# Reading a minibinder interface on hydroxysteroid 17-beta dehydrogenase 4

The starting design is a 64-residue minibinder that lays a strand and a helix against its target, hydroxysteroid 17-beta dehydrogenase 4. Every structure and outcome here is computed, and none is measured.

Target sequence: MKKQKYGRIIMTSSASGIYGNFGQANYSAAKLGLLGLANSLAIEGRKSNIHCNTIAPNAGSRMTQTVMPEDLVEALKPEYVAPLVLWLCHESCEENGGLFEVGAGWIGKLRWERTLGAIVRQKNHPMTPEAVKANWKKICDFENASKPQSIQGWSMVA

Starting binder: LRVLRFRIGGLRITYFESNGKVIIHVFPSSSDDDDDDDDEDDAEDNARRKAFEKVIIEYLRRQQ

Computed backbone of the complex, before any changes:
């Protein structure tokens, strides 16, 4: 019976699951849902040396010119995806809860950004759509955006 | 080396175990895809999944 805890979980999503794609609403929803699952498993497994990471194969992320259908198949051959997965599964790799695009020899890591935002409510007044509109530029302004990794940063808003 | 494949709620799960290492690959099925209309993307995804898992098997056998 093995007594040490060790596990590596790889979720295979897709670029269309992360960004969306025309005509693929159900597919995109399923693929993006894997990211939420992976993030929860990464948190739950941390104490047991169980890592969970997500990959998103993308045949077109490397290049937008002169790409033929056969080139797209070649870009997603296992030889271009498996090395990332094997590294994520390696004992010395500490990555956990990560999201990576991969394809055609390219690998990139994704993360969230969140604007500074705005407090739209006024004390003792109902929060209205007009107040949201009045603050819309600030709500959508990514200058000085944060890069949140958990829900726990919310309590810092006074 | 143990390799087990099964499905849970629209997810295809492949479990690999060798020499104290456990690797789990999760790959979503097409939801509601009883329509085996042979969507080329789905068939191609399945072929890539199997070829990819073969590479994982070869790696694990090389480790022990």
């Amino acid at each position: 019976m093995k007594k040490q805890k060790y596990g590596r979980i790889i979720m295979t999503s897709s670029a269309s699951g992360i960004y969306g794609n025309f005509g693929q609403a159900n597919y995109s929803a399923a693929k993006l849902g894997l990211l939420g699952l992976a993030n929860s498993l990464a948190i739950e497994g941390r104490k047991s040396n169980i890592h969970c990471n997500t990959i998103a194969p993308n045949a077109g992320s490397r290049m937008t010119q002169t790409v033929m259908p056969e080139d797209l198949v070649e870009a997603l051959k296992p030889e271009y995806v498996a090395p990332l997965v094997l590294w994520l599964c390696h004992e010395s790799c500490e990555e956990n809860g990560g999201l990576f695009e991969v394809g055609a020899g390219w690998i990139g890591k994704l993360r969230w950004e969140r604007t500074l935002g705005a407090i739209v409510r006024q004390k003792n007044h109902p929060m209205t759509p007009e107040a949201v509109k009045a603050n819309w530029k600030k709500i959508c302004d990514f200058e000085n955006a944060s890069k949140p990794q958990s829900i726990q940063g919310w309590s810092m808003v006074a | 080396l143990r390799v087990l494949r099964f499905r849970i709620g629209g997810l295809r799960i492949t479990y690999f175990e060798s020499n104290g290492k456990v690797i789990i690959h999760v790959f979503p099925s097409s939801s509601d895809d009883d329509d085996d209309d042979d969507d080329e993307d789905d068939a191609e995804d399945n072929a890539r999944r199997k070829a990819f898992e073969k590479v994982i098997i070869e790696y694990l056998r090389r480790q022990q």

The binder's third strand pairs with a target strand: Val22, Ile24 and Val26 form backbone hydrogen bonds with target Arg8, Ile10 and Thr12. On the binder's helix, Phe52, Val55 and Tyr59 rest against the target helix bearing Val81, Ala82, Val85 and Leu86.

Each candidate is made from, and compared with, the best design so far, called the reference. All substitutions are in the binder.

## The helix, the loop and the paired strand

Q: What do S30M in the loop and R48Y in the helix do together?

A: They give a predicted gain, and this candidate becomes the reference. Arg48 lay against target Leu76, whereas Tyr48 packs on target Pro57, Pro78 and Val81, a nonpolar patch that plausibly suits an aromatic ring. Met30 grazes target Asn26 and Ala30, where serine had no steady contact. Binder Asp45 also gains a salt bridge with target Lys31. Neither substitution can be credited alone.

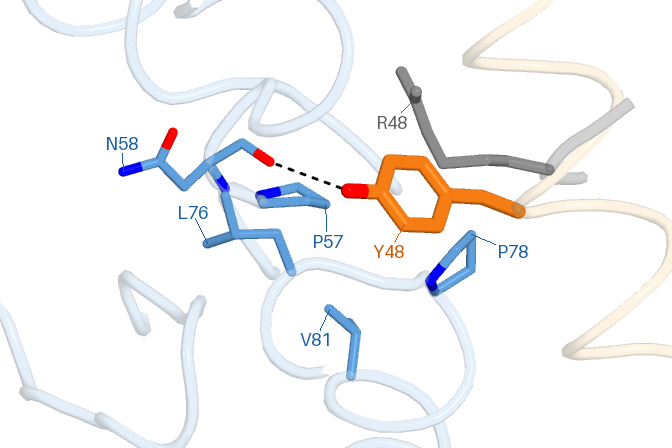
R48Y near target Pro57, Leu76, Pro78 and Val81, with the old side chain gray, the new one orange and target residues blue. Throughout, dashed lines are the polar contacts of just the one model drawn; the text follows the consensus of the predictions, so the two can differ.

Q: How does V22Y, in the third strand, compare?

A: It ranks about the same, so the reference stays. Both residues hydrogen-bond to target Tyr6 and Arg8 through the backbone, which probably explains why the side chain matters little.

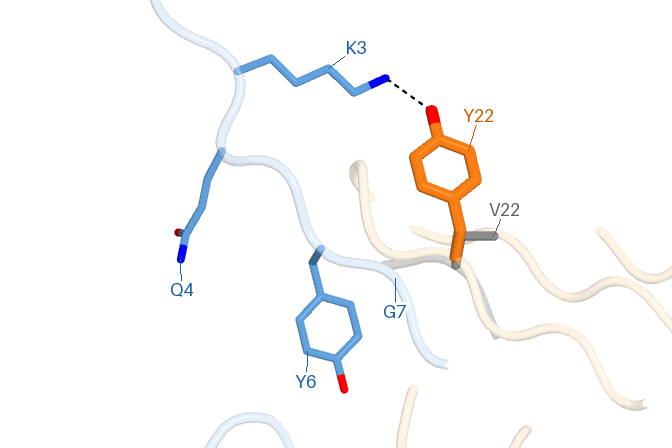
V22Y beside target Lys3, Gln4, Tyr6 and Gly7.

Q: What follows from I24F in that strand with I56R in the helix?

A: Predicted binding is far weaker. Ile24 paired with target Arg8 and Ile10 and packed on Ile9, while Ile56 brushed target Val85 and Leu86. The candidate has no reliable placement. A bulky ring on the strand or a charge beside nonpolar residues could be responsible.

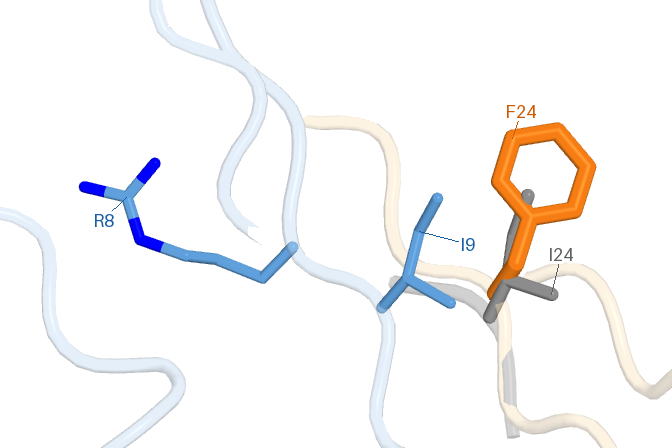
I24F with target Arg8 and Ile9.

Q: Does D33S in the loop make a difference?

A: The ranking is essentially unchanged, and the substitution is not kept. Neither aspartate nor serine makes steady contact with the target here.

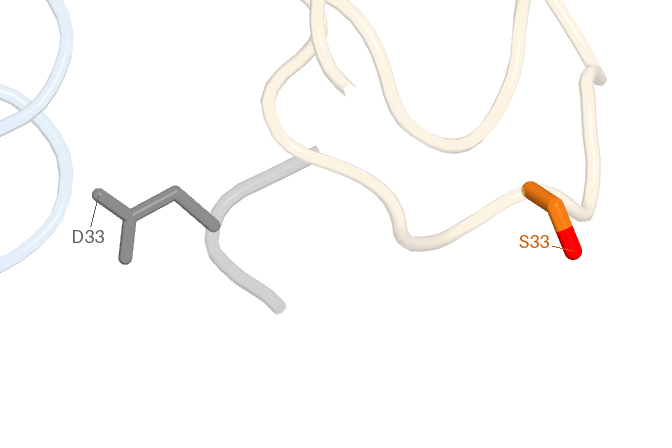
D33S, with the old binder laid onto the new pose and no target residue close enough to draw.

Q: How do I24K in the strand and Y59F in the helix fare?

A: The pair ranks worse, and its position on the target is uncertain. Lysine puts a charge where Ile24 packed on target Ile9. Phenylalanine removes the hydroxyl from Tyr59, which lay on target Leu86 and His90. Their separate effects are unknown.

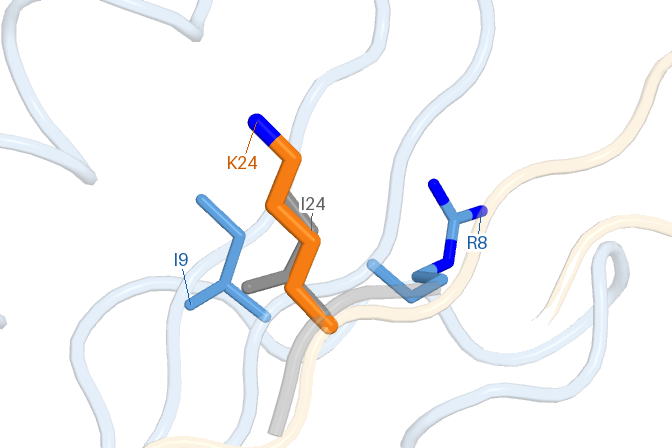
I24K with target Arg8 and Ile9.

Q: What about P28A at the strand's end with D38S in the loop?

A: This is a better predicted binder, and both substitutions carry forward. Pro28 packed on target Lys31 and Leu34; Ala28 packs on target Ala30 and Leu34. Position 38 has no steady contact before or after. A freer backbone or a less acidic loop might help, but the contacts do not settle which.

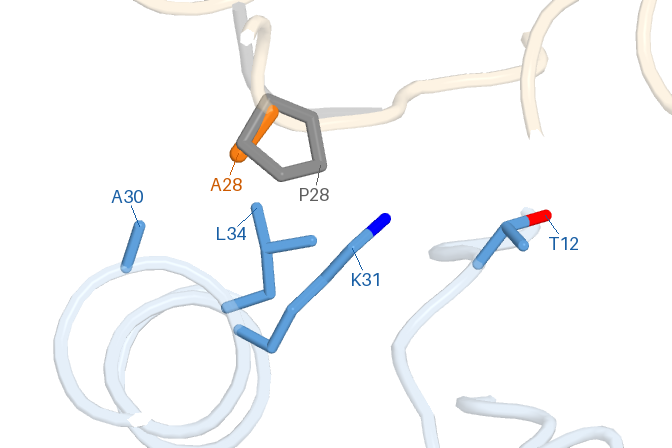
P28A among target Thr12, Ala30, Lys31 and Leu34.

## The helix face and the strand's side chains

Q: What happens with F52Y in the helix?

A: It is inferior by the score. Either ring packs on target Ile55, Val81, Ala82 and Val85, and binder Phe27 even gains contact with target Thr12. The likely cost is placing a hydroxyl in a hydrophobic pocket.

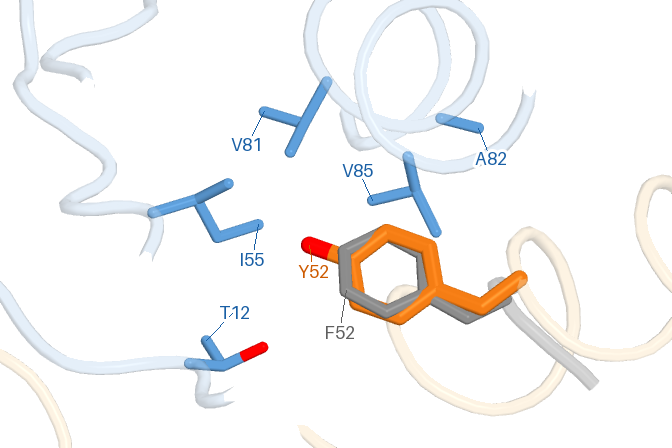
F52Y with target Thr12, Ile55, Val81, Ala82 and Val85.

Q: What is the effect of L11F in the second strand with H25R in the third?

A: The result is a large predicted loss, with no dependable pose. Leu11 lightly touched target Leu34 and Leu37. His25 packed on target Ile10 and Thr12 and hydrogen-bonded to the latter. Arginine may be poorly accommodated beside Ile10, though the larger ring at position 11 could also interfere.

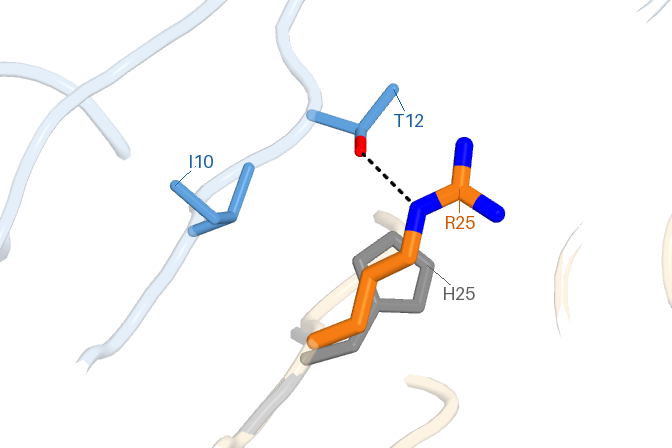
H25R with target Ile10 and Thr12.

Q: How does I23L, in the third strand, rank?

A: Far worse. Leucine still packs on target Cys89, but binder Asp45 loses its salt bridge with target Lys31, and binder Tyr48 leaves target Pro57. Binder Ala28 trades packing on target Ala30 for a hydrogen bond to the target's Lys31. Moving the side chain's branch point seems to shift how the whole binder sits.

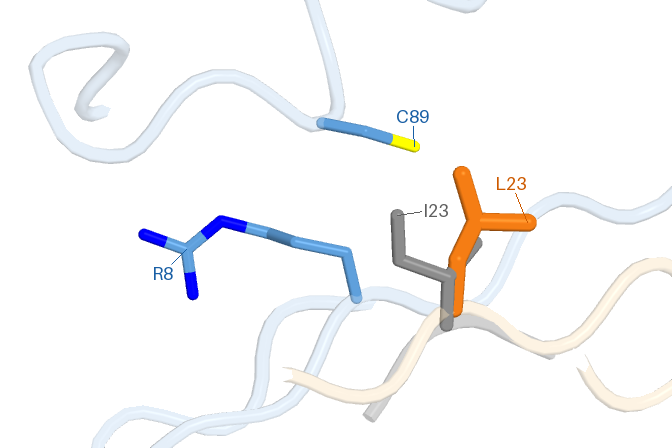
I23L beside target Arg8 and Cys89.

Q: And I23W at the same position?

A: This candidate is a much poorer predicted binder. Tryptophan reaches target Arg8 as well as Cys89. Some contacts appear elsewhere, but binder Tyr48 loses target Pro57 and Val81, and binder Ala28 loses target Ala30. Together with the leucine result, this suggests that the site depends on isoleucine's particular shape.

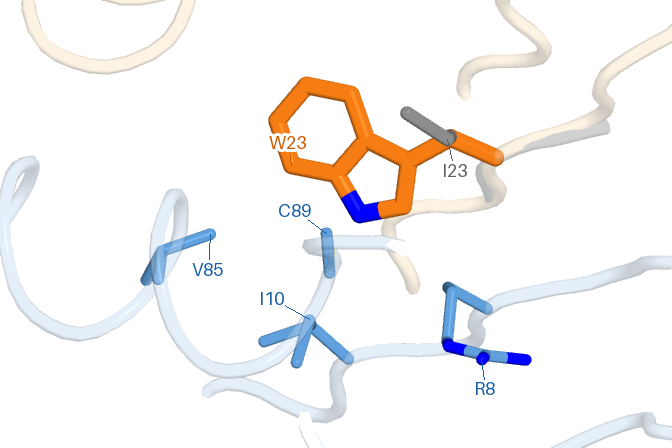
I23W with target Arg8, Ile10, Val85 and Cys89.

Q: What comes of combining K21D and I24F along the third strand?

A: The combination is far inferior by the score and cannot be placed with confidence. Lys21 packed on target Tyr6 and formed a salt bridge with target Glu91, which aspartate would be expected to repel. Ile24 packed on target Met1 and Ile9. Phenylalanine there has now appeared in two losing candidates, though never alone.

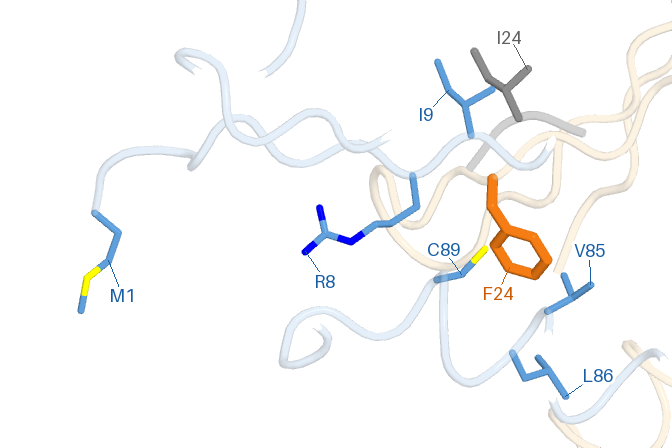
I24F with target Met1, Arg8, Ile9, Val85, Leu86 and Cys89.

Q: How does K21Y with I23V, in the same strand, compare?

A: Predicted binding is much weaker, and no trustworthy pose emerges. Tyrosine cannot replace lysine's salt bridge with target Glu91, and valine offers less surface than isoleucine to target Cys89. Either could contribute.

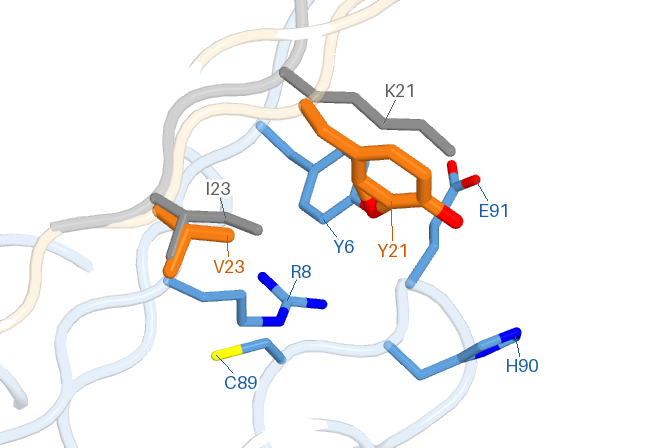
K21Y and I23V with target Tyr6, Arg8, Cys89, His90 and Glu91.

## The helix and the binder's sheet

Q: What do D45M and V55Y do in the helix?

A: They bring a predicted loss. Tyr55 keeps valine's contacts with target Ala82 and Leu86 and adds Glu79 and Pro83. However, Met45 has no steady partner in place of the salt bridge to target Lys31, and binder Tyr48 loses target Pro57 and Pro78. The broader packing apparently fails to compensate.

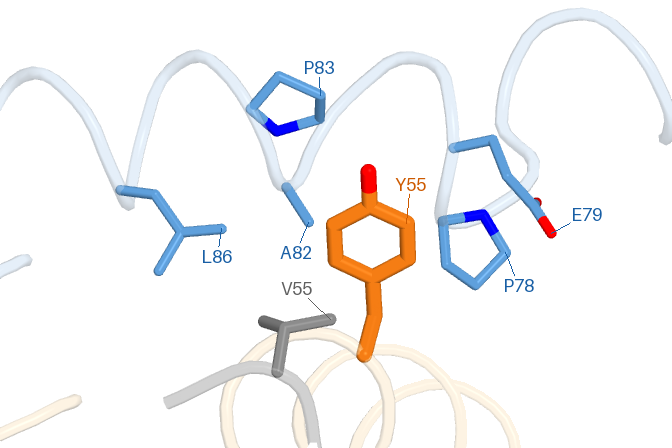
V55Y with target Pro78, Glu79, Ala82, Pro83 and Leu86.

Q: How do L11D and E17D, both in the second strand, fare?

A: The candidate ranks far worse, with its placement unresolved. Glu17 had no steady target contact, and Leu11 only skimmed target Leu34 and Leu37. A charge beside those leucines may be costly. Aspartate is also a poor strand former, so either substitution might unsettle the fold.

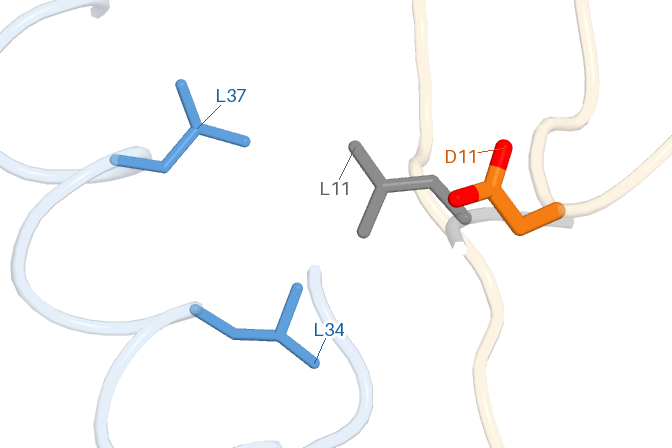
L11D near target Leu34 and Leu37, with the variant laid onto the earlier design's pose.

Q: What does H25L do in the third strand?

A: It gives a large predicted gain and becomes the reference. Leucine keeps the packing on target Ile10 but gives up histidine's contact and hydrogen bond with target Thr12, on which binder Phe27 now packs. Binder Tyr48 also loses a hydrogen bond to the backbone of target Leu76. A nonpolar side chain beside Ile10 seems worth more than those bonds, a reading consistent with the earlier arginine candidate.

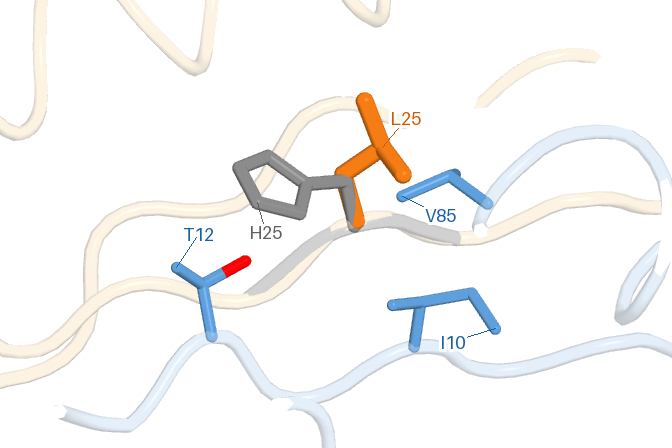
H25L with target Ile10, Thr12 and Val85.

Q: What is the outcome of Y48K with Y59Q in the helix?

A: Predicted binding is far weaker. Lys48 has no steady contact where tyrosine covered target Pro57, Pro78 and Val81. Gln59 keeps target Leu86 but loses His90. Neighbouring contacts rearrange, and binder Phe52 leaves target Ile55. Flexible polar chains probably cover these surfaces less well than rings, though the two effects cannot be separated.

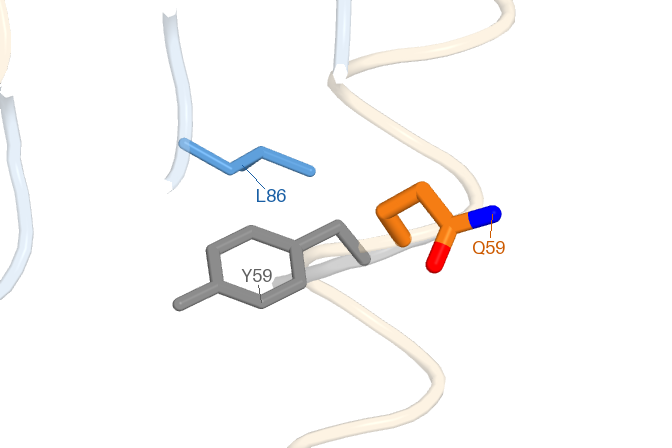
Y59Q beside target Leu86, with the old binder laid onto the new pose.

## The complete interface

The best design carries H25L, P28A, S30M, D38S and R48Y. It ranks far better than the start, and its interface is predicted with confidence.

Final binder: LRVLRFRIGGLRITYFESNGKVIILVFASMSDDDDDDSDEDDAEDNAYRKAFEKVIIEYLRRQQ

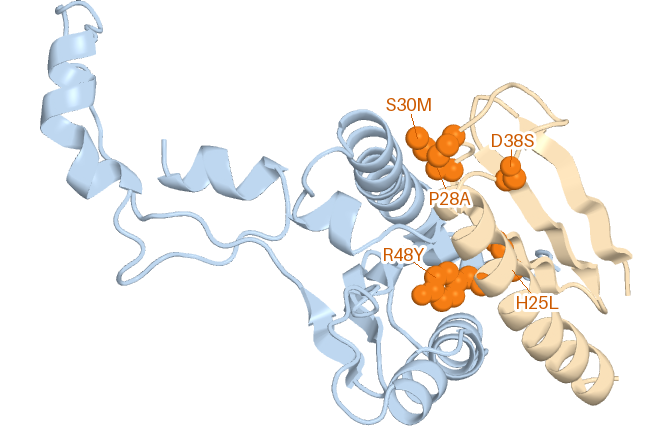
The whole final complex, with the target pale blue, the binder pale orange and side chains that differ from the start as orange spheres.

The predictions favor a binder strand whose backbone pairs with the target from Tyr6 to Thr12, through binder positions 22, 24 and 26. Position 22 accepts valine or tyrosine. The clearest side-chain preferences are isoleucine at 23, against target Cys89, and leucine over histidine at 25, against target Ile10.

On the helix, the predictions favor Phe52 in the hydrophobic pocket formed by target Ile55, Val81, Ala82 and Val85. With less certainty, because they changed only in pairs, they favor Tyr48 over target Pro57, Pro78 and Val81, a compact Val55, and Tyr59 against target Leu86 and His90. The same caution applies to keeping Leu11, Ile24 and the salt bridges from binder Lys21 to target Glu91 and binder Asp45 to target Lys31.

The results argue against reshaping position 23, adding a hydroxyl at 52 and, more tentatively, putting charges beside nonpolar target surfaces. Extra contacts at one position offer no assurance of a predicted gain when others are lost elsewhere.